Student: The target is a tail assembly chaperone from Sphingomonadales: MDLDPQKVLLAAFPLDDVIAALDDWWAKEKEDAALPDDPPAQPDIMKPEVEIDSHRAVRALITLQEVVKIEIPESVIKEGGYDDFDEMKAHLVPQVKALFDKERDKQEKQHA

The starting minibinder is: SKKRKKKMYERALRYIKKFFKRKVKKLKKALKKAGKKNRRKIRRALKKNIRNYKKTRKELLEKIKELEQ

Tutor: Every structure and change in binding here is computed, not measured.

Student: In the first trial, do the binder mutations Y9L, R11A, K47G and L60I leave binding intact?

Tutor: No, predicted binding falls sharply. L9 meets target I62 but cannot hydrogen-bond to Q65. A11 loses the salt bridge to target E74, G47 leaves target L35, and I60 loses target V58. No single loss can be blamed.

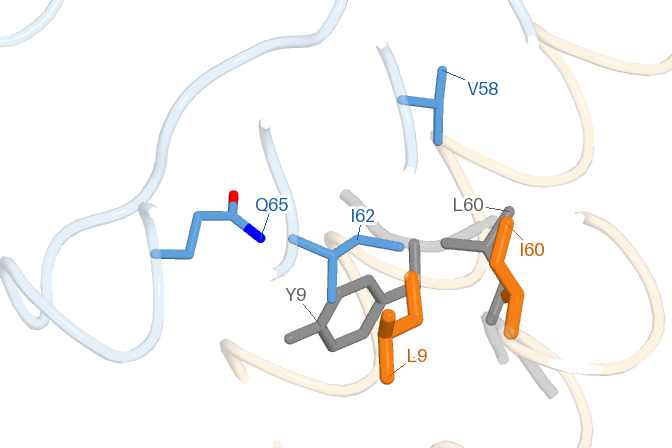
L60I and Y9L near target V58, I62 and Q65, with old side chains gray, new ones orange and target residues blue. These views use one predicted model apiece and draw its polar contacts as dashes; some don't hold up in repeat predictions, and the text doesn't count them.

Student: Suppose I introduce M8Q, I16L, F19L and K55R. What happens to binding?

Tutor: It is predicted to decrease greatly. Binder M8, I16 and F19 originally rest against the target, and K55 pairs with target E29 and D32. The mutant cannot be placed reliably, so its contacts are unknown.

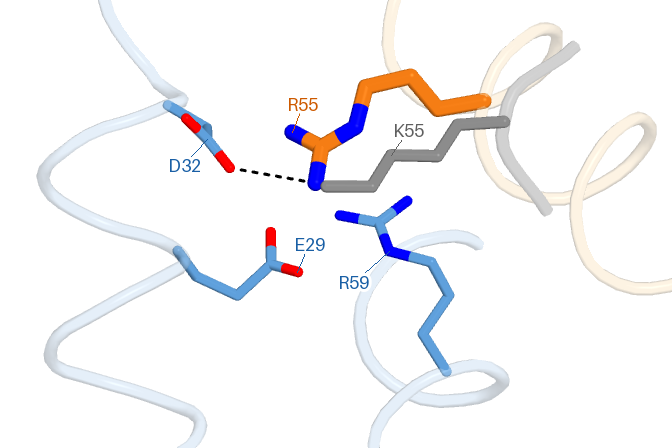
K55R with target E29, D32 and R59.

Student: Tell me whether R44W and K47F affect binding.

Tutor: They don't appear to in the prediction. Both positions lose target L35, and R44's salt bridge to target D38 goes, suggesting these contacts are dispensable.

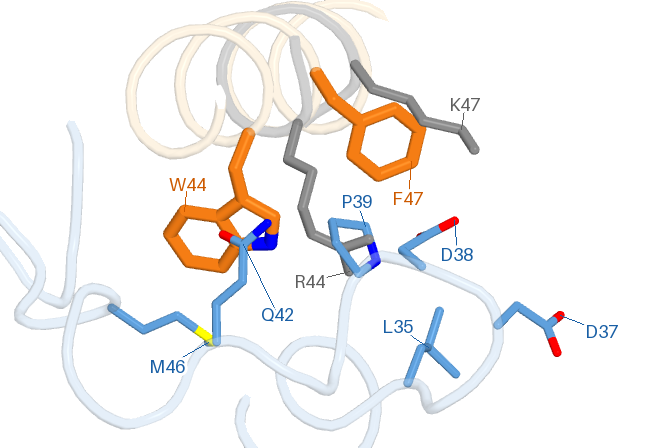
R44W and K47F with target L35, D38 and Q42.

Student: Does binding survive M8Y, R40H, K55N and L60A?

Tutor: It is predicted to suffer badly. The binder sits differently, with Y8 against target W25 and I62. N55 and A60 lose their predecessors' salt bridges and hydrophobic packing, respectively, which may have held the original arrangement.

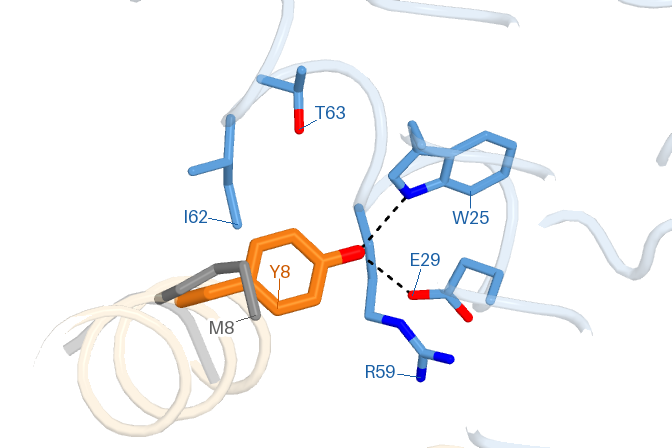
M8Y near target W25, E29 and I62, with the old binder overlaid on the new pose.

Student: What happens if I introduce K23E?

Tutor: Predicted binding stays put. K23 only grazes target E51 and E23 has no lasting partner, so the charge reversal probably disturbs little.

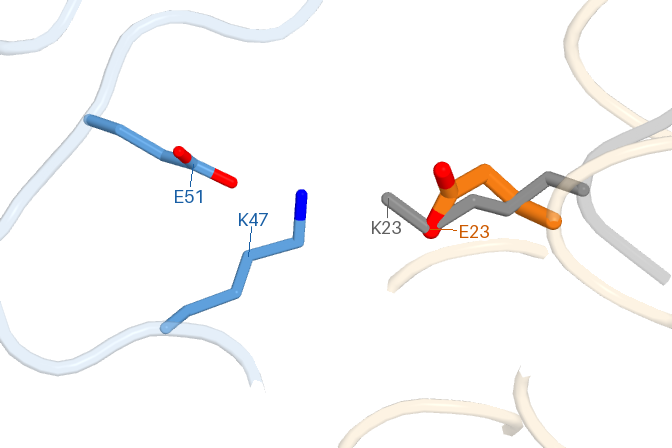
K23E with target K47 and E51.

Student: Do F19Y and N52Q affect binding?

Tutor: They seem to: predicted binding improves, making this the baseline. Y19 keeps the ring's contacts with target D53, S54 and H55 and adds G80. The longer Q52 gives up a hydrogen bond to target D53, but reaches R56 and hydrogen-bonds to R59. Either mutation could be responsible.

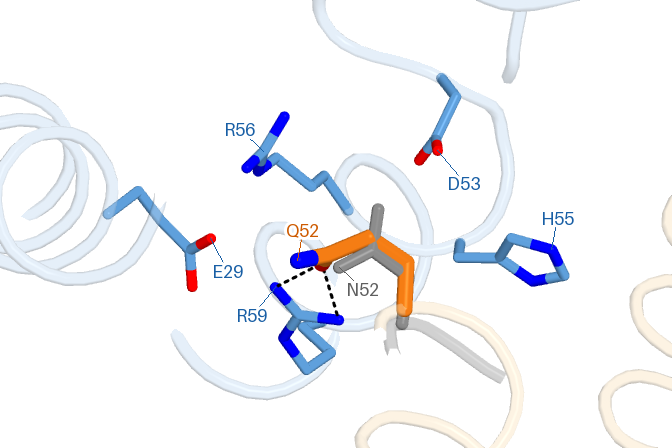
N52Q with target D53, H55, R56 and R59.

Student: Do Y19H, K47Q, K55E and E59Q leave binding intact?

Tutor: No, modelled binding is far weaker. H19 retains only target S54. E55 cannot pair with the target's acidic E29 and D32, neutral Q59 loses a salt bridge to target R59, and Q47 leaves target L35. Both packing and charge may contribute.

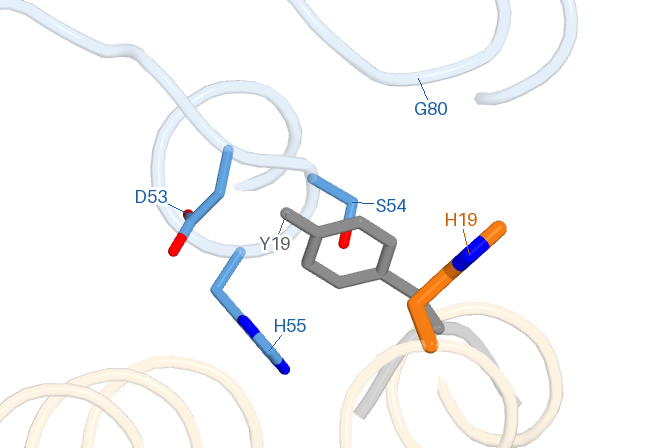
Y19H with target D53, S54, H55 and G80.

Student: Suppose I introduce R4G, Y19H, R51P and E59Y. What happens?

Tutor: Predicted binding drops steeply. H19 merely brushes the target, and P51 loses arginine's bonds to target D32 and A34, although Y59 gains target I62. Proline may also distort the binder's second helix.

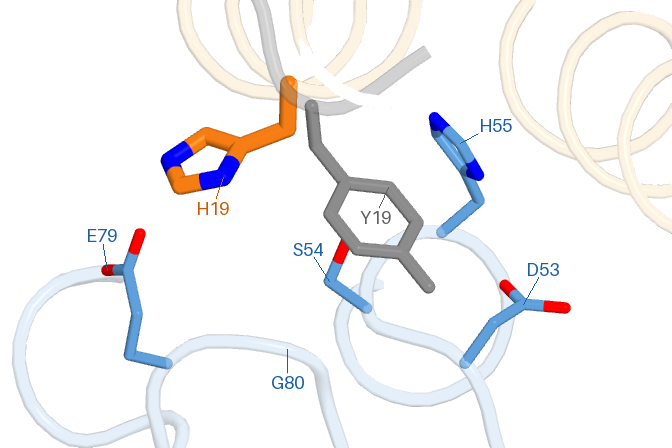
Y19H with target S54, H55 and E79.

Student: Tell me whether Y19I and R22K affect binding.

Tutor: They seem to: computed binding weakens. I19 keeps target S54 and H55 but loses D53 and G80, while binder position 22 stays marginal. A branched side chain probably covers this patch less well than a broad ring.

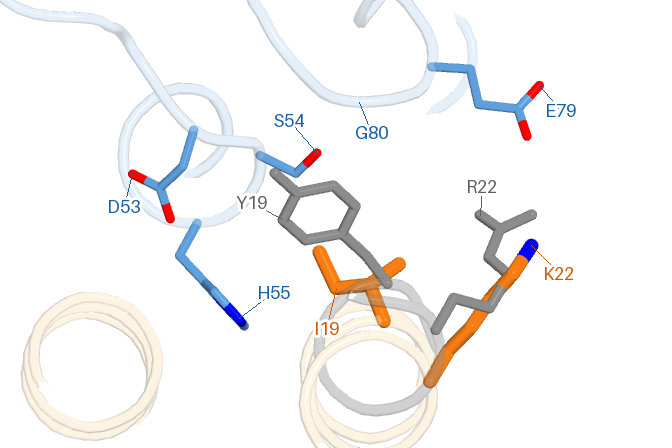
Y19I and R22K with target D53, S54, H55, E79 and G80.

Student: Does R4A leave binding intact?

Tutor: Yes, essentially untouched in the prediction. Alanine removes a positive charge near target K106 and only skims E71, so that repulsion seems unimportant.

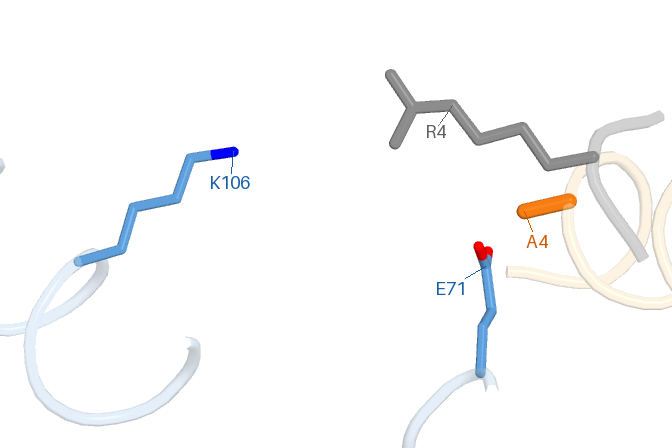
R4A with target E71 and K106.

Student: What happens to binding with A12F?

Tutor: It is predicted to increase, and F12 joins the baseline. Alanine scarcely reaches the target, whereas phenylalanine lies against target V58, L61 and E74. The ring likely fills a partly hydrophobic gap, outweighing losses such as binder Y9's hydrogen bond to target Q65.

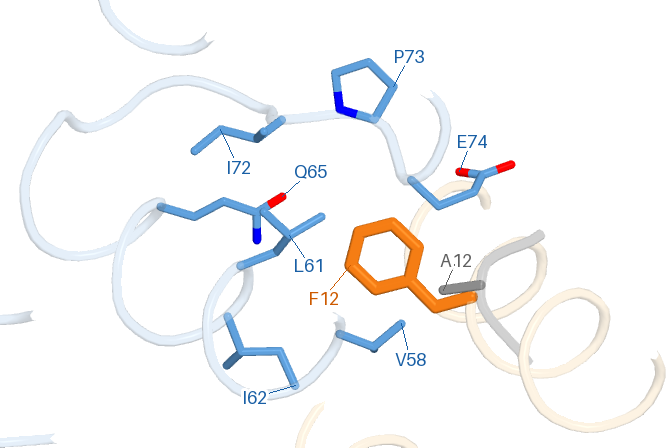
A12F with target V58, L61 and E74.

Student: Does F20Q affect binding?

Tutor: Not noticeably, by prediction. Q20 gains a hydrogen bond to target H55, but binder N49 loses its own to that residue, perhaps an even trade. The baseline stands.

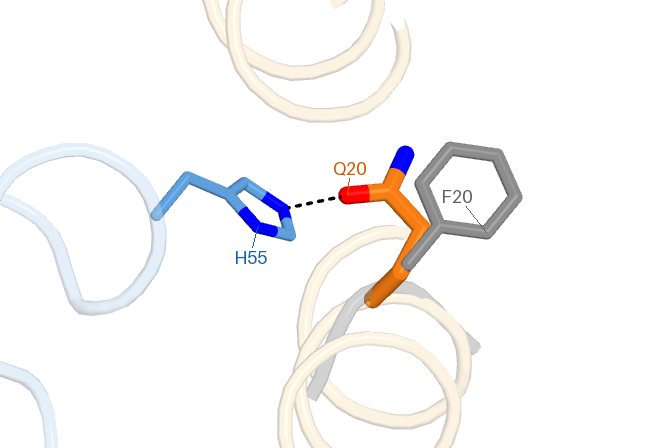
F20Q with target H55.

Student: Do R4A, K5L, F20S and K41Y leave binding intact?

Tutor: Yes, and predicted binding improves, so all four enter the baseline. K41 had no stable partner, but Y41 lies against target P40, M46 and E49 and hydrogen-bonds to E49's backbone. L5 meets target Q65, while A4 and S20 hardly engage. Tyrosine's ring and hydroxyl plausibly suit that loop, though this trial doesn't isolate it.

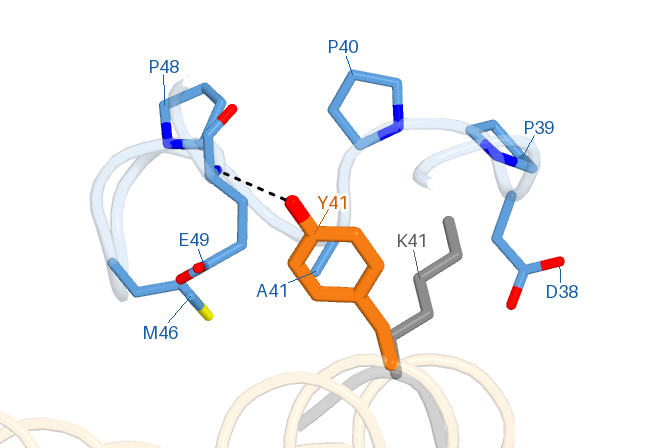
K41Y near target P40, M46 and E49, with the old binder overlaid on the new pose.

Student: Suppose I introduce L5F. What happens?

Tutor: Expected binding holds level, and L5 stays. F5 keeps target Q65 and adds K69, I70 and E71; the contacts don't explain why that brings no gain.

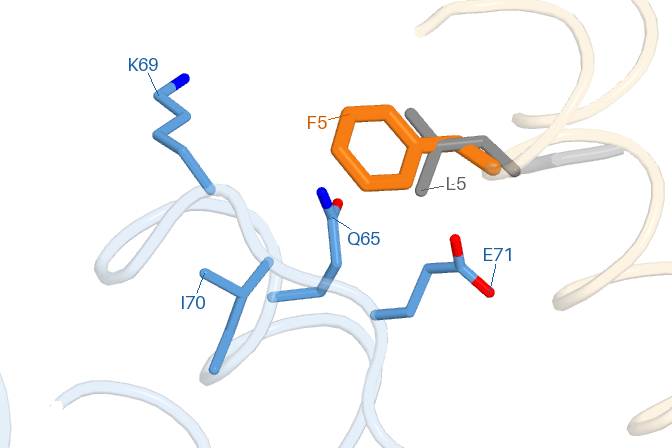
L5F with target Q65, K69, I70 and E71.

Student: Tell me whether L5P, A30G, N38D and R51Q affect binding.

Tutor: They aren't predicted to, so the baseline remains. D38 adds hydrogen bonds to the backbone of target A41 and Q42, while P5, G30 and Q51 make no lasting contact. Gains and losses may cancel.

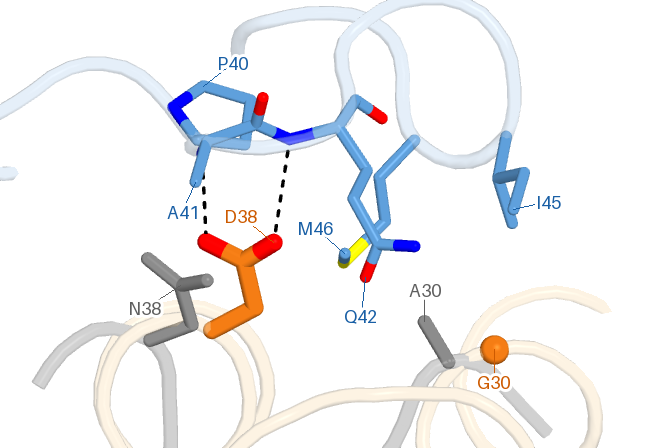
N38D and A30G with target A41, Q42, I45 and M46.

Student: Do R11K, Y19S, Y41D and N49T leave binding intact?

Tutor: No, they severely impair predicted binding. S19 keeps only target S54, and D41 lets go of the loop, possibly repelled by target E49. K11 loses the salt bridge to target E74, and T49 the hydrogen bond to target H55.

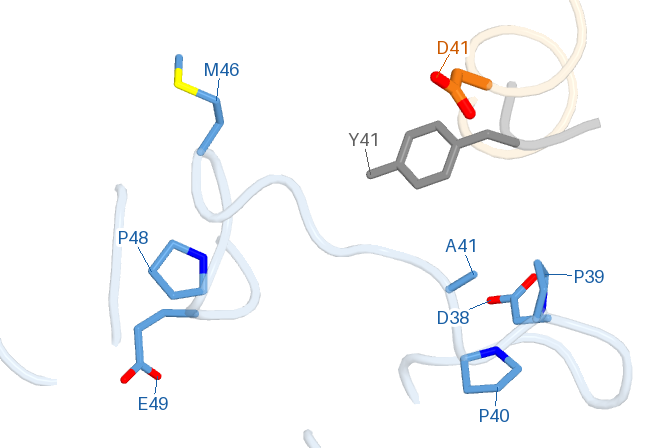
Y41D with target P40, M46 and E49.

Student: What happens if I introduce S20T and A45W?

Tutor: Modelled binding decreases. T20 hydrogen-bonds to target H55, and W45 covers target M46 and E49, but binder Y41 loses its hold on those two. The bulky tryptophan may displace a more useful neighbor.

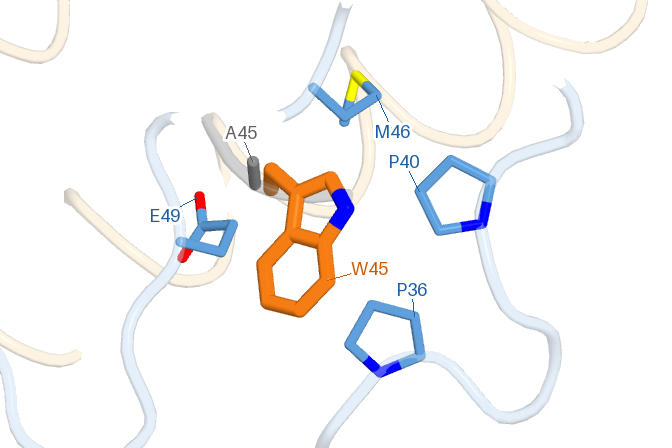
A45W with target P40, M46 and E49.

Student: Which design comes out best overall?

Tutor: The one carrying R4A, K5L, A12F, F19Y, F20S, K41Y and N52Q, predicted to bind far better than the start: SKKALKKMYERFLRYIKKYSKRKVKKLKKALKKAGKKNRRYIRRALKKNIRQYKKTRKELLEKIKELEQ

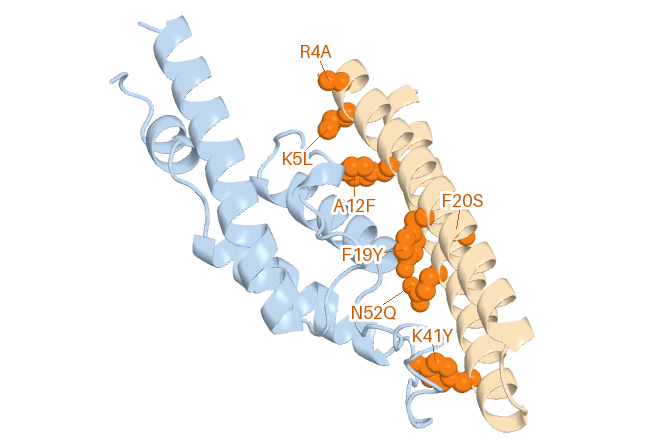
The final complex, with the target pale blue, the binder pale orange and the changed side chains as orange spheres.

Student: So what does this target want from a binder?

Tutor: The predictions favor aromatic and hydrophobic side chains over the target's helical stretch from S54 to I62, supplied by binder F12, Y15, I16, Y19 and L60. Phenylalanine at 12 has the clearest support, since it helps on its own. They also favor designs with Q52 beside target H55 and R59, and Y41 on the loop around target M46, though both arrive with other mutations. Around this core, binder R11 pairs with target E74, K55 with target E29 and D32, and K63 with target E66, so positive charges appear to suit those positions.

They disfavor designs that put histidine, isoleucine or serine at binder position 19, place an acid at 41 or 55, or crowd Y41 with tryptophan at 45, though each warning rests on combined mutations. Extra contact alone, as with binder F5 or Q20, need not improve predicted binding.